Substitutions in a nanobody directed at ApaG

The target was the bacterial Co2+/Mg2+ efflux protein ApaG.

Target sequence: MVRIQVFPEYIPEQSSPEVSRFSFTYRVIITNLGMAKVKLLSRHWLIINAEGDQERVDGPGVVGYTPELEAGESFEYSSHCPINTNWGTMEGSYTMMREDGSKFEANIERFYLVSDEVLA

Starting nanobody, numbered sequentially along the chain: QVQLVESGGGLVQPGGSLRLSCAASGSIFRILEMGWYRQAPGEQRESVASMYGKGYIVYADSVKGRFTISRDNAKNTVALQMNSLKPEDTAVYYCHAFAVSEKKISTYWGQGTQVTVSS

Backbone model:
């Protein structure tokens, strides 16, 4: 079992609402709650803005790493997501590999990218 | 206070249909996204169907073509029509909404309704 925790944050100093640019960072903590080692192979993101426009991002690893996690071990990283509406969502999965070479998807439940402008 | 109330769950045979309904009530200024999640025992909760803003709809791949989300604007409700049900669809189904209420933005959840697909 792999636990994924995500902490999104709006970055006003990197945003320009007047030209529909809204920048977010998100910090991810990935924890192996299982008994056996797992390796993160790839990431798969679905990004949806407030108008329903979709973008998919698929790639090897995360921020240049394909971490191997022993039982109880965690890996943490941060990344950025610009969107063109004042709120949106991200969701997805990591493709993980067990020691025997079998693969499974560790799901990332939808989280919300919310700028200061949503309540303004 | 915002409240979400689900109805329509139950026991159905494979290939059958069910219609879930969710009504949102309380001090709601604006619903930004509303839809359905499900959770089977021992599984992570997953989004099943969601309606964004002005009606853009997102479905999980596992339910595309079988499930349809719709909105009744007169009653501030969303419904999930579930056709061609499979044993793998057995789960507790939760209504959820991402909404503005009382000058704050939050996610709201219903209590869940059981759907069981079994012979």
């Amino acid at each position: 079992m792999v636990r994924i925790q995500v902490f999104p944050e709006y970055i006003p100093e990197q945003s320009s609402p007047e030209v529909s640019r809204f920048s977010f960072t998100y910090r991810v903590i990935i924890t192996n709650l299982g008994m056996a080692k797992v390796k993160l192979l790839s990431r798969h993101w679905l990004i949806i803005n407030a108008e329903g426009d979709q973008e998919r991002v698929d790639g090897p690893g995360v921020v240049g790493y394909t971490p191997e996690l022993e039982a109880g071990e965690s890996f943490e990283y941060s990344s950025h997501c610009p969107i063109n509406t004042n709120w949106g969502t991200m969701e997805g999965s990591y493709t993980m590999m067990r020691e025997d070479g079998s693969k499974f998807e560790a799901n990332i439940e939808r989280f919300y990218l919310v700028s200061d402008e949503v309540l303004a | 206070q915002v409240q979400l109330v689900e109805s329509g769950g139950g026991l159905v045979q494979p290939g059958g249909s069910l219609r879930l309904s969710c009504a949102a009530s309380g001090s709601i200024f604006r619903i930004l996204e509303m839809g359905w999640y499900r959770q089977a025992p021992g599984e992570q909760r997953e989004s099943v169907a969601s309606m964004y803003g002005k009606g853009y709809i997102v479905y999980a791949d596992s339910v595309k073509g079988r499930f349809t989300i719709s909105r009744d604007n007169a009653k501030n409700t969303v419904a999930l029509q579930m056709n061609s049900l499979k044993p793998e669809d057995t789960a507790v189904y939760y209504c959820h909404a991402f909404a503005v209420s009382e000058k704050k933005i939050s996610t709201y959840w219903g209590q869940g309704t059981q759907v069981t697909v079994s012979s």

All structures and binding effects described here came from a prediction model, not from experiment.

1. The first step, p.Lys103Ser in CDR3, left predicted binding essentially unchanged, and the starting design remained the current lead. Both side chains only grazed the target's Leu119, suggesting that the lysine's charge contributed little.

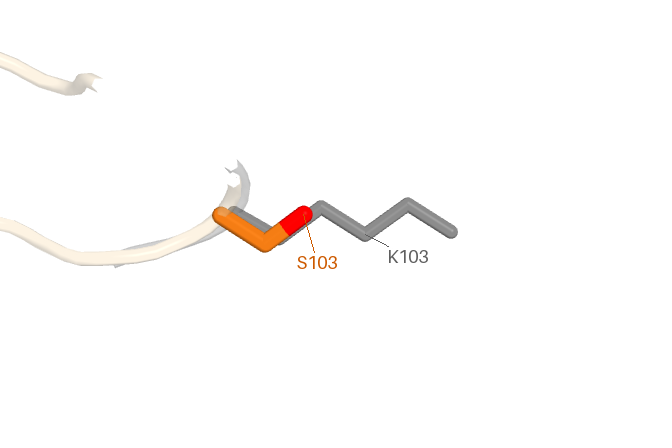
The p.Lys103Ser site, with no target residue near enough to draw; close-ups show old side chains in gray, new ones in orange and target residues in blue. Only one of the repeated predictions is pictured each time, with dashes for its possible hydrogen bonds; the text counts only contacts that most of the models share.

2. With p.Tyr56Val + p.His96Gln + p.Phe98Trp, the nanobody was far less likely to bind, by the model. In CDR2, Val56 still lay against the target's Gly52 and also reached Glu51. In CDR3, Gln96 preserved the hydrogen bond to target Tyr112, but Trp98 lost the phenylalanine's contact with Trp87. The larger ring may have fitted poorly, although its effect was not isolated.

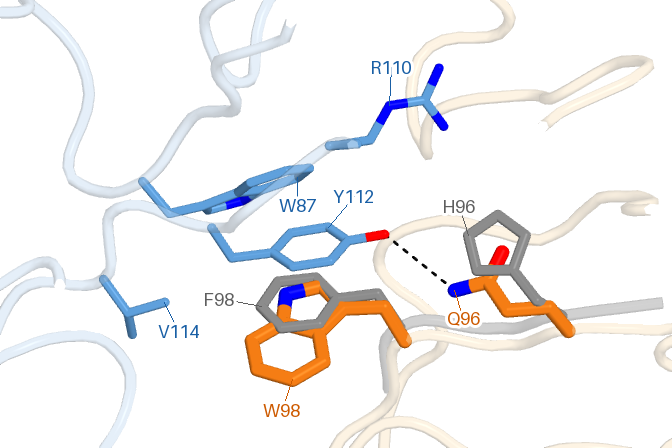
p.Phe98Trp + p.His96Gln with target Trp87, Arg110, Tyr112 and Val114.

3. The combination p.Arg30Ser + p.Ser50Gly + p.Ile105Val was about as likely to bind as the current lead, by the model, and was not kept. CDR1 position 30 lost a faint contact with target Val118, and CDR2 position 50 lost its hydrogen bond to Arg110. In CDR3, Val105 exchanged the target's Val114 for the helical Val118 and Leu119. Ser50's bond thus appeared dispensable in this setting.

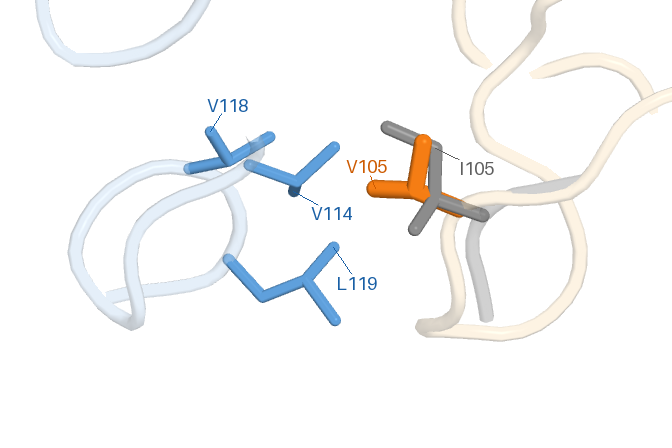
p.Ile105Val with target Val114, Val118 and Leu119.

4. Introducing p.Arg30Phe + p.Ser50Glu + p.Tyr52Lys gave a far poorer predicted binder, which the model could not place reliably. In the current lead, CDR2's Tyr52 rested against target Ile48, Trp87, Thr89 and Arg110, hydrogen-bonding to the last two. A lysine there might have been repelled by Arg110, but no dependable contacts were available to test this.

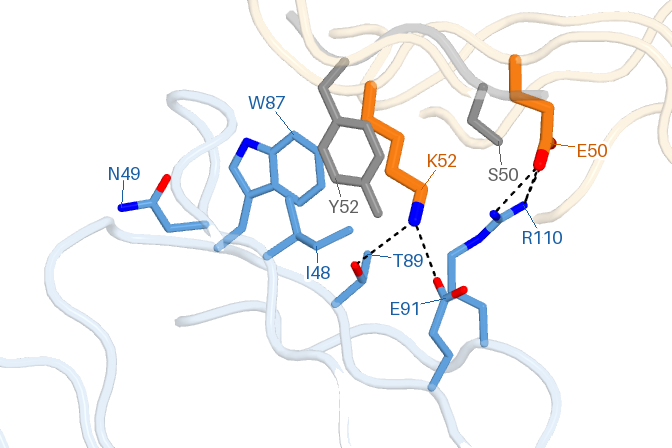
p.Tyr52Lys + p.Ser50Glu with target Ile48, Trp87, Thr89 and Arg110.

5. The p.Arg30Ala + p.Ile105Pro + p.Thr107Tyr variant was a poorer predicted binder. Pro105 moved from target Val114 to Leu119, and Tyr107, also in CDR3, settled against Tyr112, which the threonine had only brushed. Meanwhile, the nanobody's Tyr52 and Val58 lost packing against Arg110 and Ile48, respectively. Proline may have constrained the loop unfavorably.

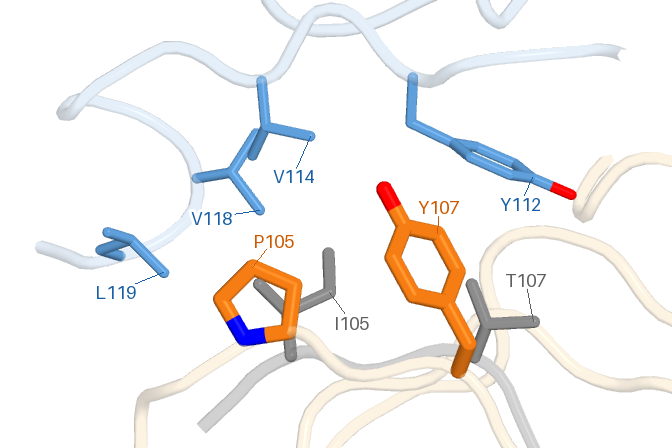
p.Ile105Pro + p.Thr107Tyr with target Tyr112, Val114 and Leu119.

6. On its own, p.Ile105Val made no appreciable difference to predicted binding and was set aside. The shorter side chain met target Leu119 instead of Val114, while the nanobody's Arg30 gained a hydrogen bond to the Val118 backbone. One hydrophobic contact apparently served as well as the other.

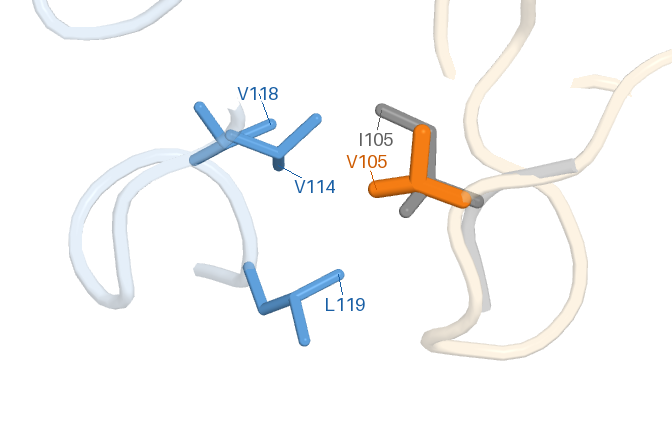
p.Ile105Val with target Val114, Val118 and Leu119.

7. After p.Tyr52Asn, the nanobody was neither more nor less likely to bind, by the model, and the current lead stood. Asparagine replaced the tyrosine's extensive contacts with a hydrogen bond to the backbone of target Ala50. New interactions elsewhere, including a salt bridge from the nanobody's Lys54 to Glu51, may have compensated. The aromatic ring was evidently not essential.

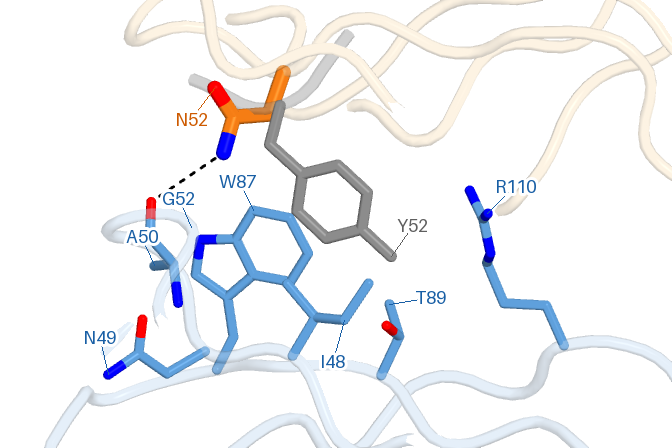
p.Tyr52Asn with target Ile48, Ala50, Trp87, Thr89 and Arg110.

8. The CDR2 substitution p.Tyr56Thr gave a better predicted binder, which became the current lead. Threonine retained the contact with target Gly52 and added a hydrogen bond to the Glu51 backbone, while the nanobody's Tyr52 also reached Gly52. A compact polar side chain plausibly let CDR2 nestle against this part of the target.

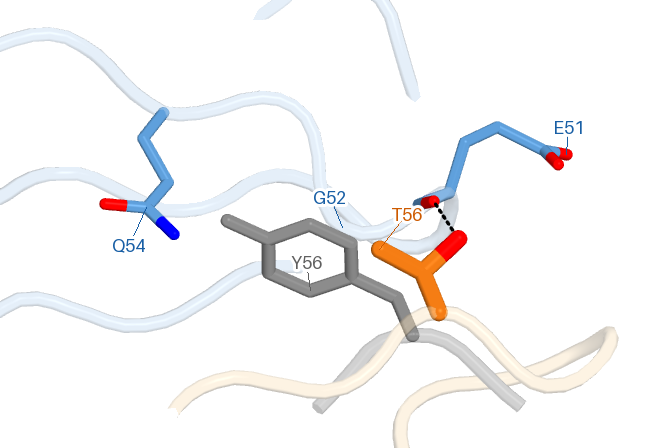
p.Tyr56Thr with target Glu51, Gly52 and Gln54.

9. Applied to the Thr56 design, p.Arg30Phe + p.Glu33Tyr + p.Tyr52Glu made binding far less likely, by the model, and yielded no trustworthy complex. CDR1's Glu33 had formed a salt bridge with target Arg110 and a hydrogen bond with Tyr112. Tyrosine could not supply that charge, and Glu52 would have brought an acid beside hydrophobic Ile48. Either could have contributed.

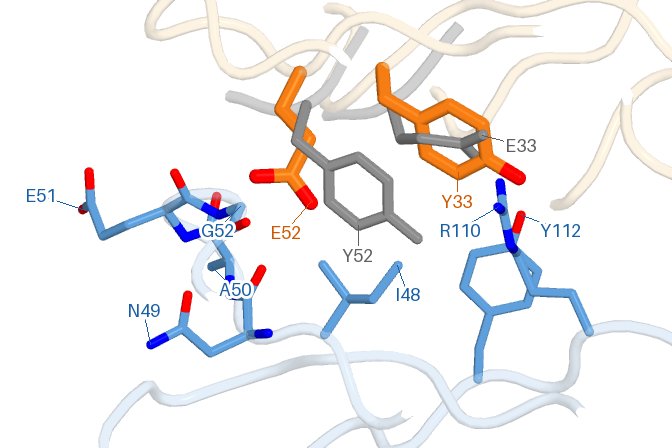
p.Tyr52Glu + p.Glu33Tyr, superimposed on the earlier design's pose, with target Ile48, Arg110 and Tyr112.

10. A far poorer predicted binder resulted from p.Glu33Arg + p.Tyr52Gln + p.Phe98Asn. Arg33 placed a positive charge beside target Arg110, where a salt bridge had been. Gln52 bonded to the Ile48 and Asn49 backbone, while Asn98 bonded to Tyr112 but relinquished Trp87 and Val114. The nanobody shifted, breaking the salt bridge between its framework Arg45 and target Glu109. Charge repulsion was a likely contributor.

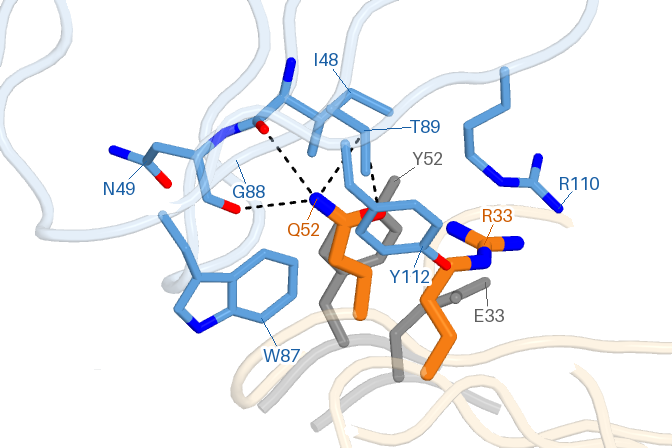
p.Tyr52Gln + p.Glu33Arg with target Ile48, Asn49, Thr89, Arg110 and Tyr112.

11. With p.Leu32Ala + p.Phe98Tyr + p.Thr107Ser, binding was less likely, by the model. Ala32 in CDR1 still touched target Trp87, and Tyr98 kept the phenylalanine's partners, but Ser107 largely withdrew from Tyr112. The smaller side chains may have covered this aromatic surface less well, or the added hydroxyl at 98 may have suited it poorly.

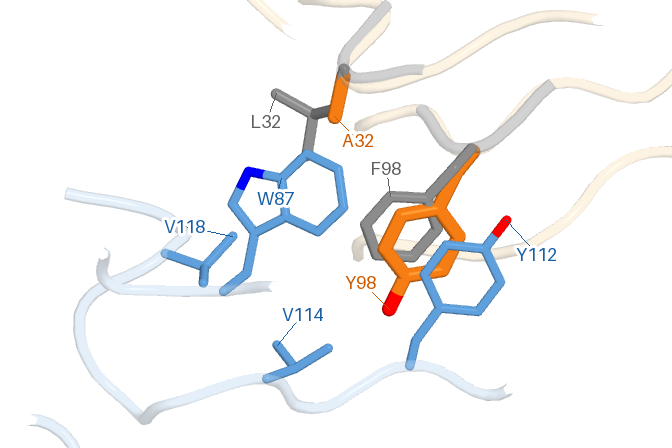
p.Phe98Tyr + p.Leu32Ala with target Trp87, Tyr112 and Val114.

12. The set p.Leu32Gln + p.Lys54Phe + p.Phe98Ser produced a poorer predicted binder. Gln32 stayed against target Trp87, but Ser98 lost Trp87 and Val114. In CDR2, Phe54 gave up the current lead's salt bridge to Glu51 and merely skimmed Ala50. The loss of both hydrophobic packing and a charge pair offered a plausible explanation.

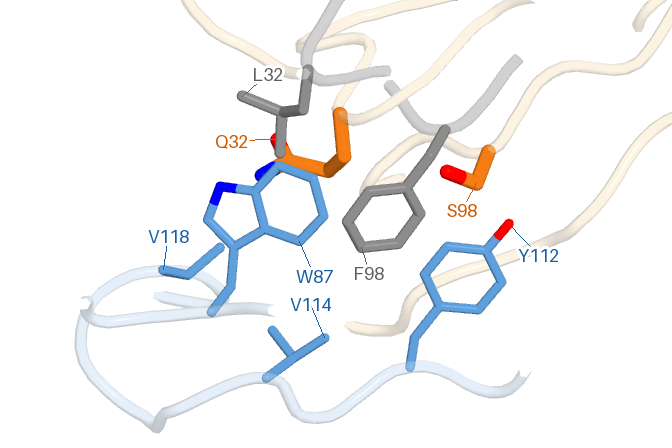
p.Phe98Ser + p.Leu32Gln with target Trp87, Tyr112 and Val114.

13. By the model, p.Ser50Glu + p.Val58Asn + p.Thr107His left the nanobody far less likely to bind. Glu50 formed a salt bridge with target Arg110, and His107 maintained contact with Tyr112. In CDR2, Asn58 traded packing against Ile48 for a hydrogen bond to the Gly52 backbone. The nanobody's Arg45 and Tyr52 lost their bonds to Glu109 and Thr89, respectively, so the new polar interactions seemingly came at the expense of established ones.

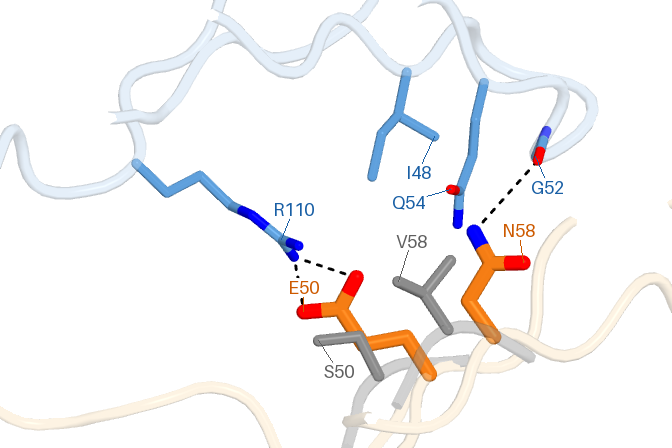
p.Val58Asn + p.Ser50Glu with target Ile48, Gly52 and Arg110.

14. Next, p.Gly53Phe + p.Thr56Asn + p.Ile105Leu gave a poorer predicted binder. Asn56 kept the bond to the target's Glu51 backbone but left Gly52, and Leu105 reached Leu119 as well as Val114. Phe53, like the glycine, scarcely met Ala50. The contacts explained little, although replacing glycine may have strained CDR2.

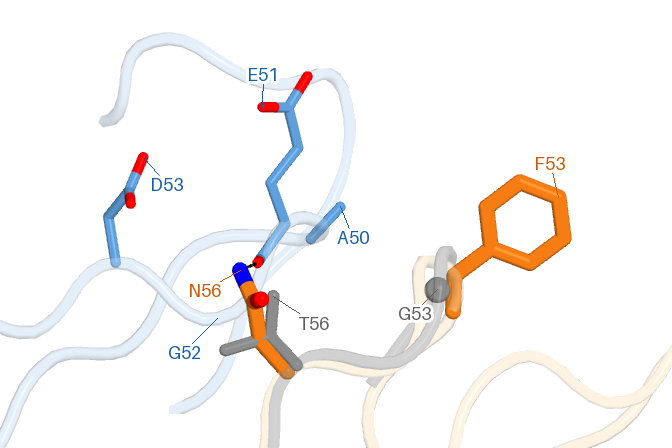
p.Thr56Asn + p.Gly53Phe with target Ala50, Glu51 and Gly52.

15. With p.Glu33Asp + p.Tyr52Leu + p.Ser101Thr, the nanobody was more likely to bind, by the model, and this became the current lead. The shorter Asp33 preserved the salt bridge to target Arg110 and the hydrogen bond to Tyr112, and also lay against that ring. Leu52 covered Ile48, Thr89 and Arg110 without the tyrosine's hydrogen bonds, while CDR3 position 101 still made no lasting contact. Framework Tyr37 gained packing against target Glu109, and Thr56 lost its backbone bond. A snugger fit may have outweighed the lost bonds, but no substitution could be credited individually.

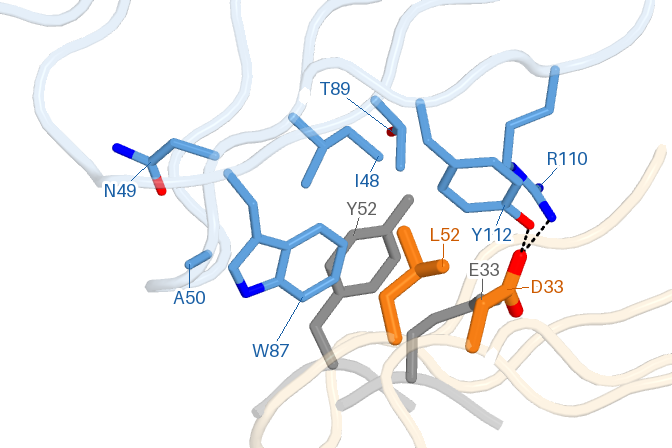
p.Tyr52Leu + p.Glu33Asp with target Ile48, Thr89, Arg110 and Tyr112.

16. Against this lead, p.Val58Leu + p.Ala99Ile + p.Thr107Asn was a poorer predicted binder. Leu58 reached target Ile48, which valine now only grazed, and Asn107 made a faint contact with Tyr112. CDR3 position 99 had no stable target contact before or after. The interface did not explain the decline; the bulkier Ile99 may have disturbed its own loop.

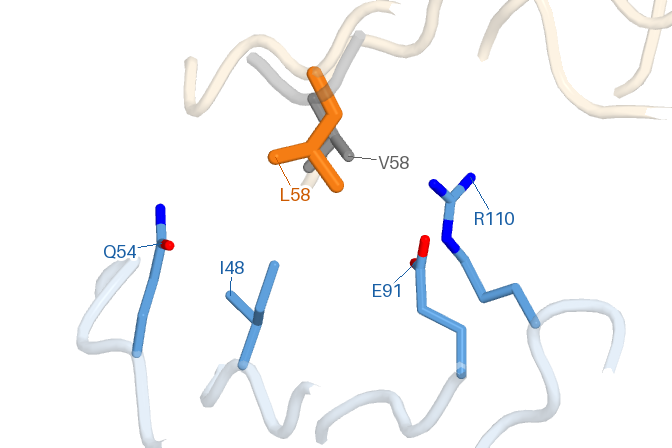
p.Val58Leu with target Ile48, Glu91 and Arg110.

17. Binding was less likely, by the model, after p.Leu52Gln + p.Phe98Gln + p.Ile105Tyr. Gln52 only brushed the target residues that leucine had covered, and Gln98 kept Tyr112 but lost Val114. Tyr105 retained the isoleucine's contacts with Val114 and Leu119. The polar replacements probably left hydrophobic target surface less well covered.

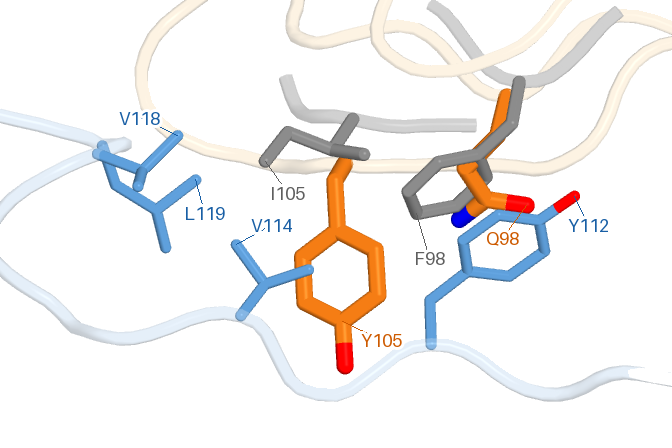
p.Ile105Tyr + p.Phe98Gln with target Tyr112, Val114 and Leu119.

18. The combination p.Val58Leu + p.Ile105Ala + p.Thr107Asn yielded a better predicted binder and became the current lead. Leu58 again rested against target Ile48, and Asn107 lightly touched Tyr112. Ala105 gave up Val114 and nearly all contact with Leu119, while the nanobody's Leu52 lost its packing against Arg110. This variant differed from that of step 16 only in having alanine instead of isoleucine at both 99 and 105. Less bulk in CDR3 therefore appeared favorable here, although the two positions could not be separated.

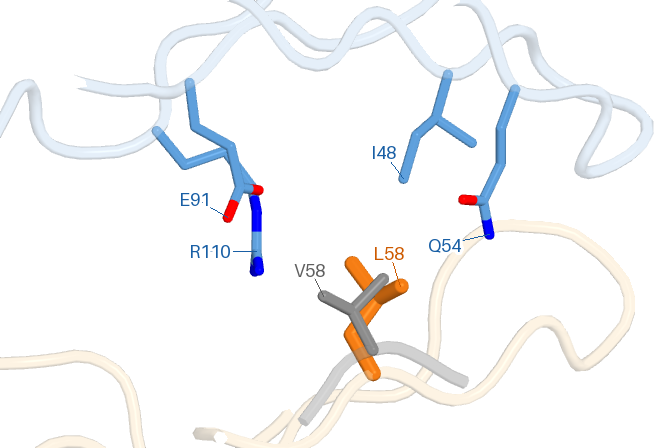
p.Val58Leu with target Ile48, Gln54, Glu91 and Arg110.

The best design overall carried p.Glu33Asp + p.Tyr52Leu + p.Thr56 substitution from step 8 (p.Tyr56Thr) + p.Val58Leu + p.Ser101Thr + p.Ile105Ala + p.Thr107Asn. It was a far better predicted binder than the starting nanobody, and its interface was modelled with confidence.

Final sequence: QVQLVESGGGLVQPGGSLRLSCAASGSIFRILDMGWYRQAPGEQRESVASMLGKGTILYADSVKGRFTISRDNAKNTVALQMNSLKPEDTAVYYCHAFAVTEKKASNYWGQGTQVTVSS

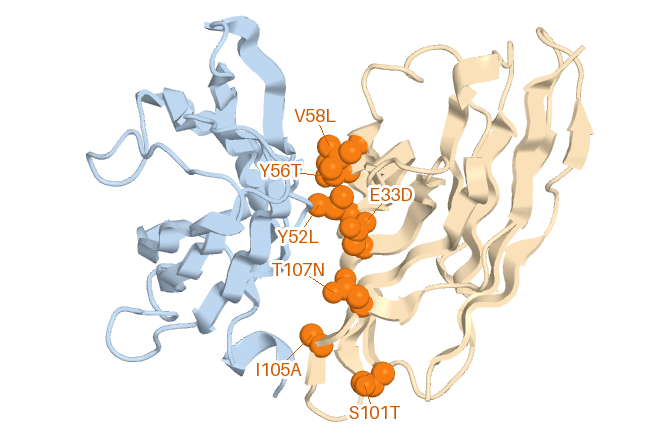
The final complex, with the target in pale blue, the nanobody in pale orange and side chains differing from the start as orange spheres.

Taken together, the predictions favored an acid at nanobody position 33, facing target Arg110 and Tyr112, with a small residue at 50 alongside. Further charge pairs joined the nanobody's Arg45 to Glu109, supported by Tyr37, and its Lys54 to Glu51. Hydrophobic coverage came from Leu32 against target Trp87, Leu52 against Ile48 and Thr89, Leu58 against Ile48, and Phe98 against Tyr112 and Val114. Threonine at 56, beside target Gly52, was the only substitution shown to improve the prediction by itself. Position 52 also tolerated asparagine, and 105 needed no large side chain.

The predictions disfavored designs that removed or reversed the charge at 33, placed glutamate at 50 or a charge at 52, replaced Phe98, or added bulk at 53 or 99. These cautions all rested on combined substitutions, so each remained an inference. Across the series, the model favored matched charges and well-fitted hydrophobic side chains, whereas additional hydrogen bonds or salt bridges did not reliably help.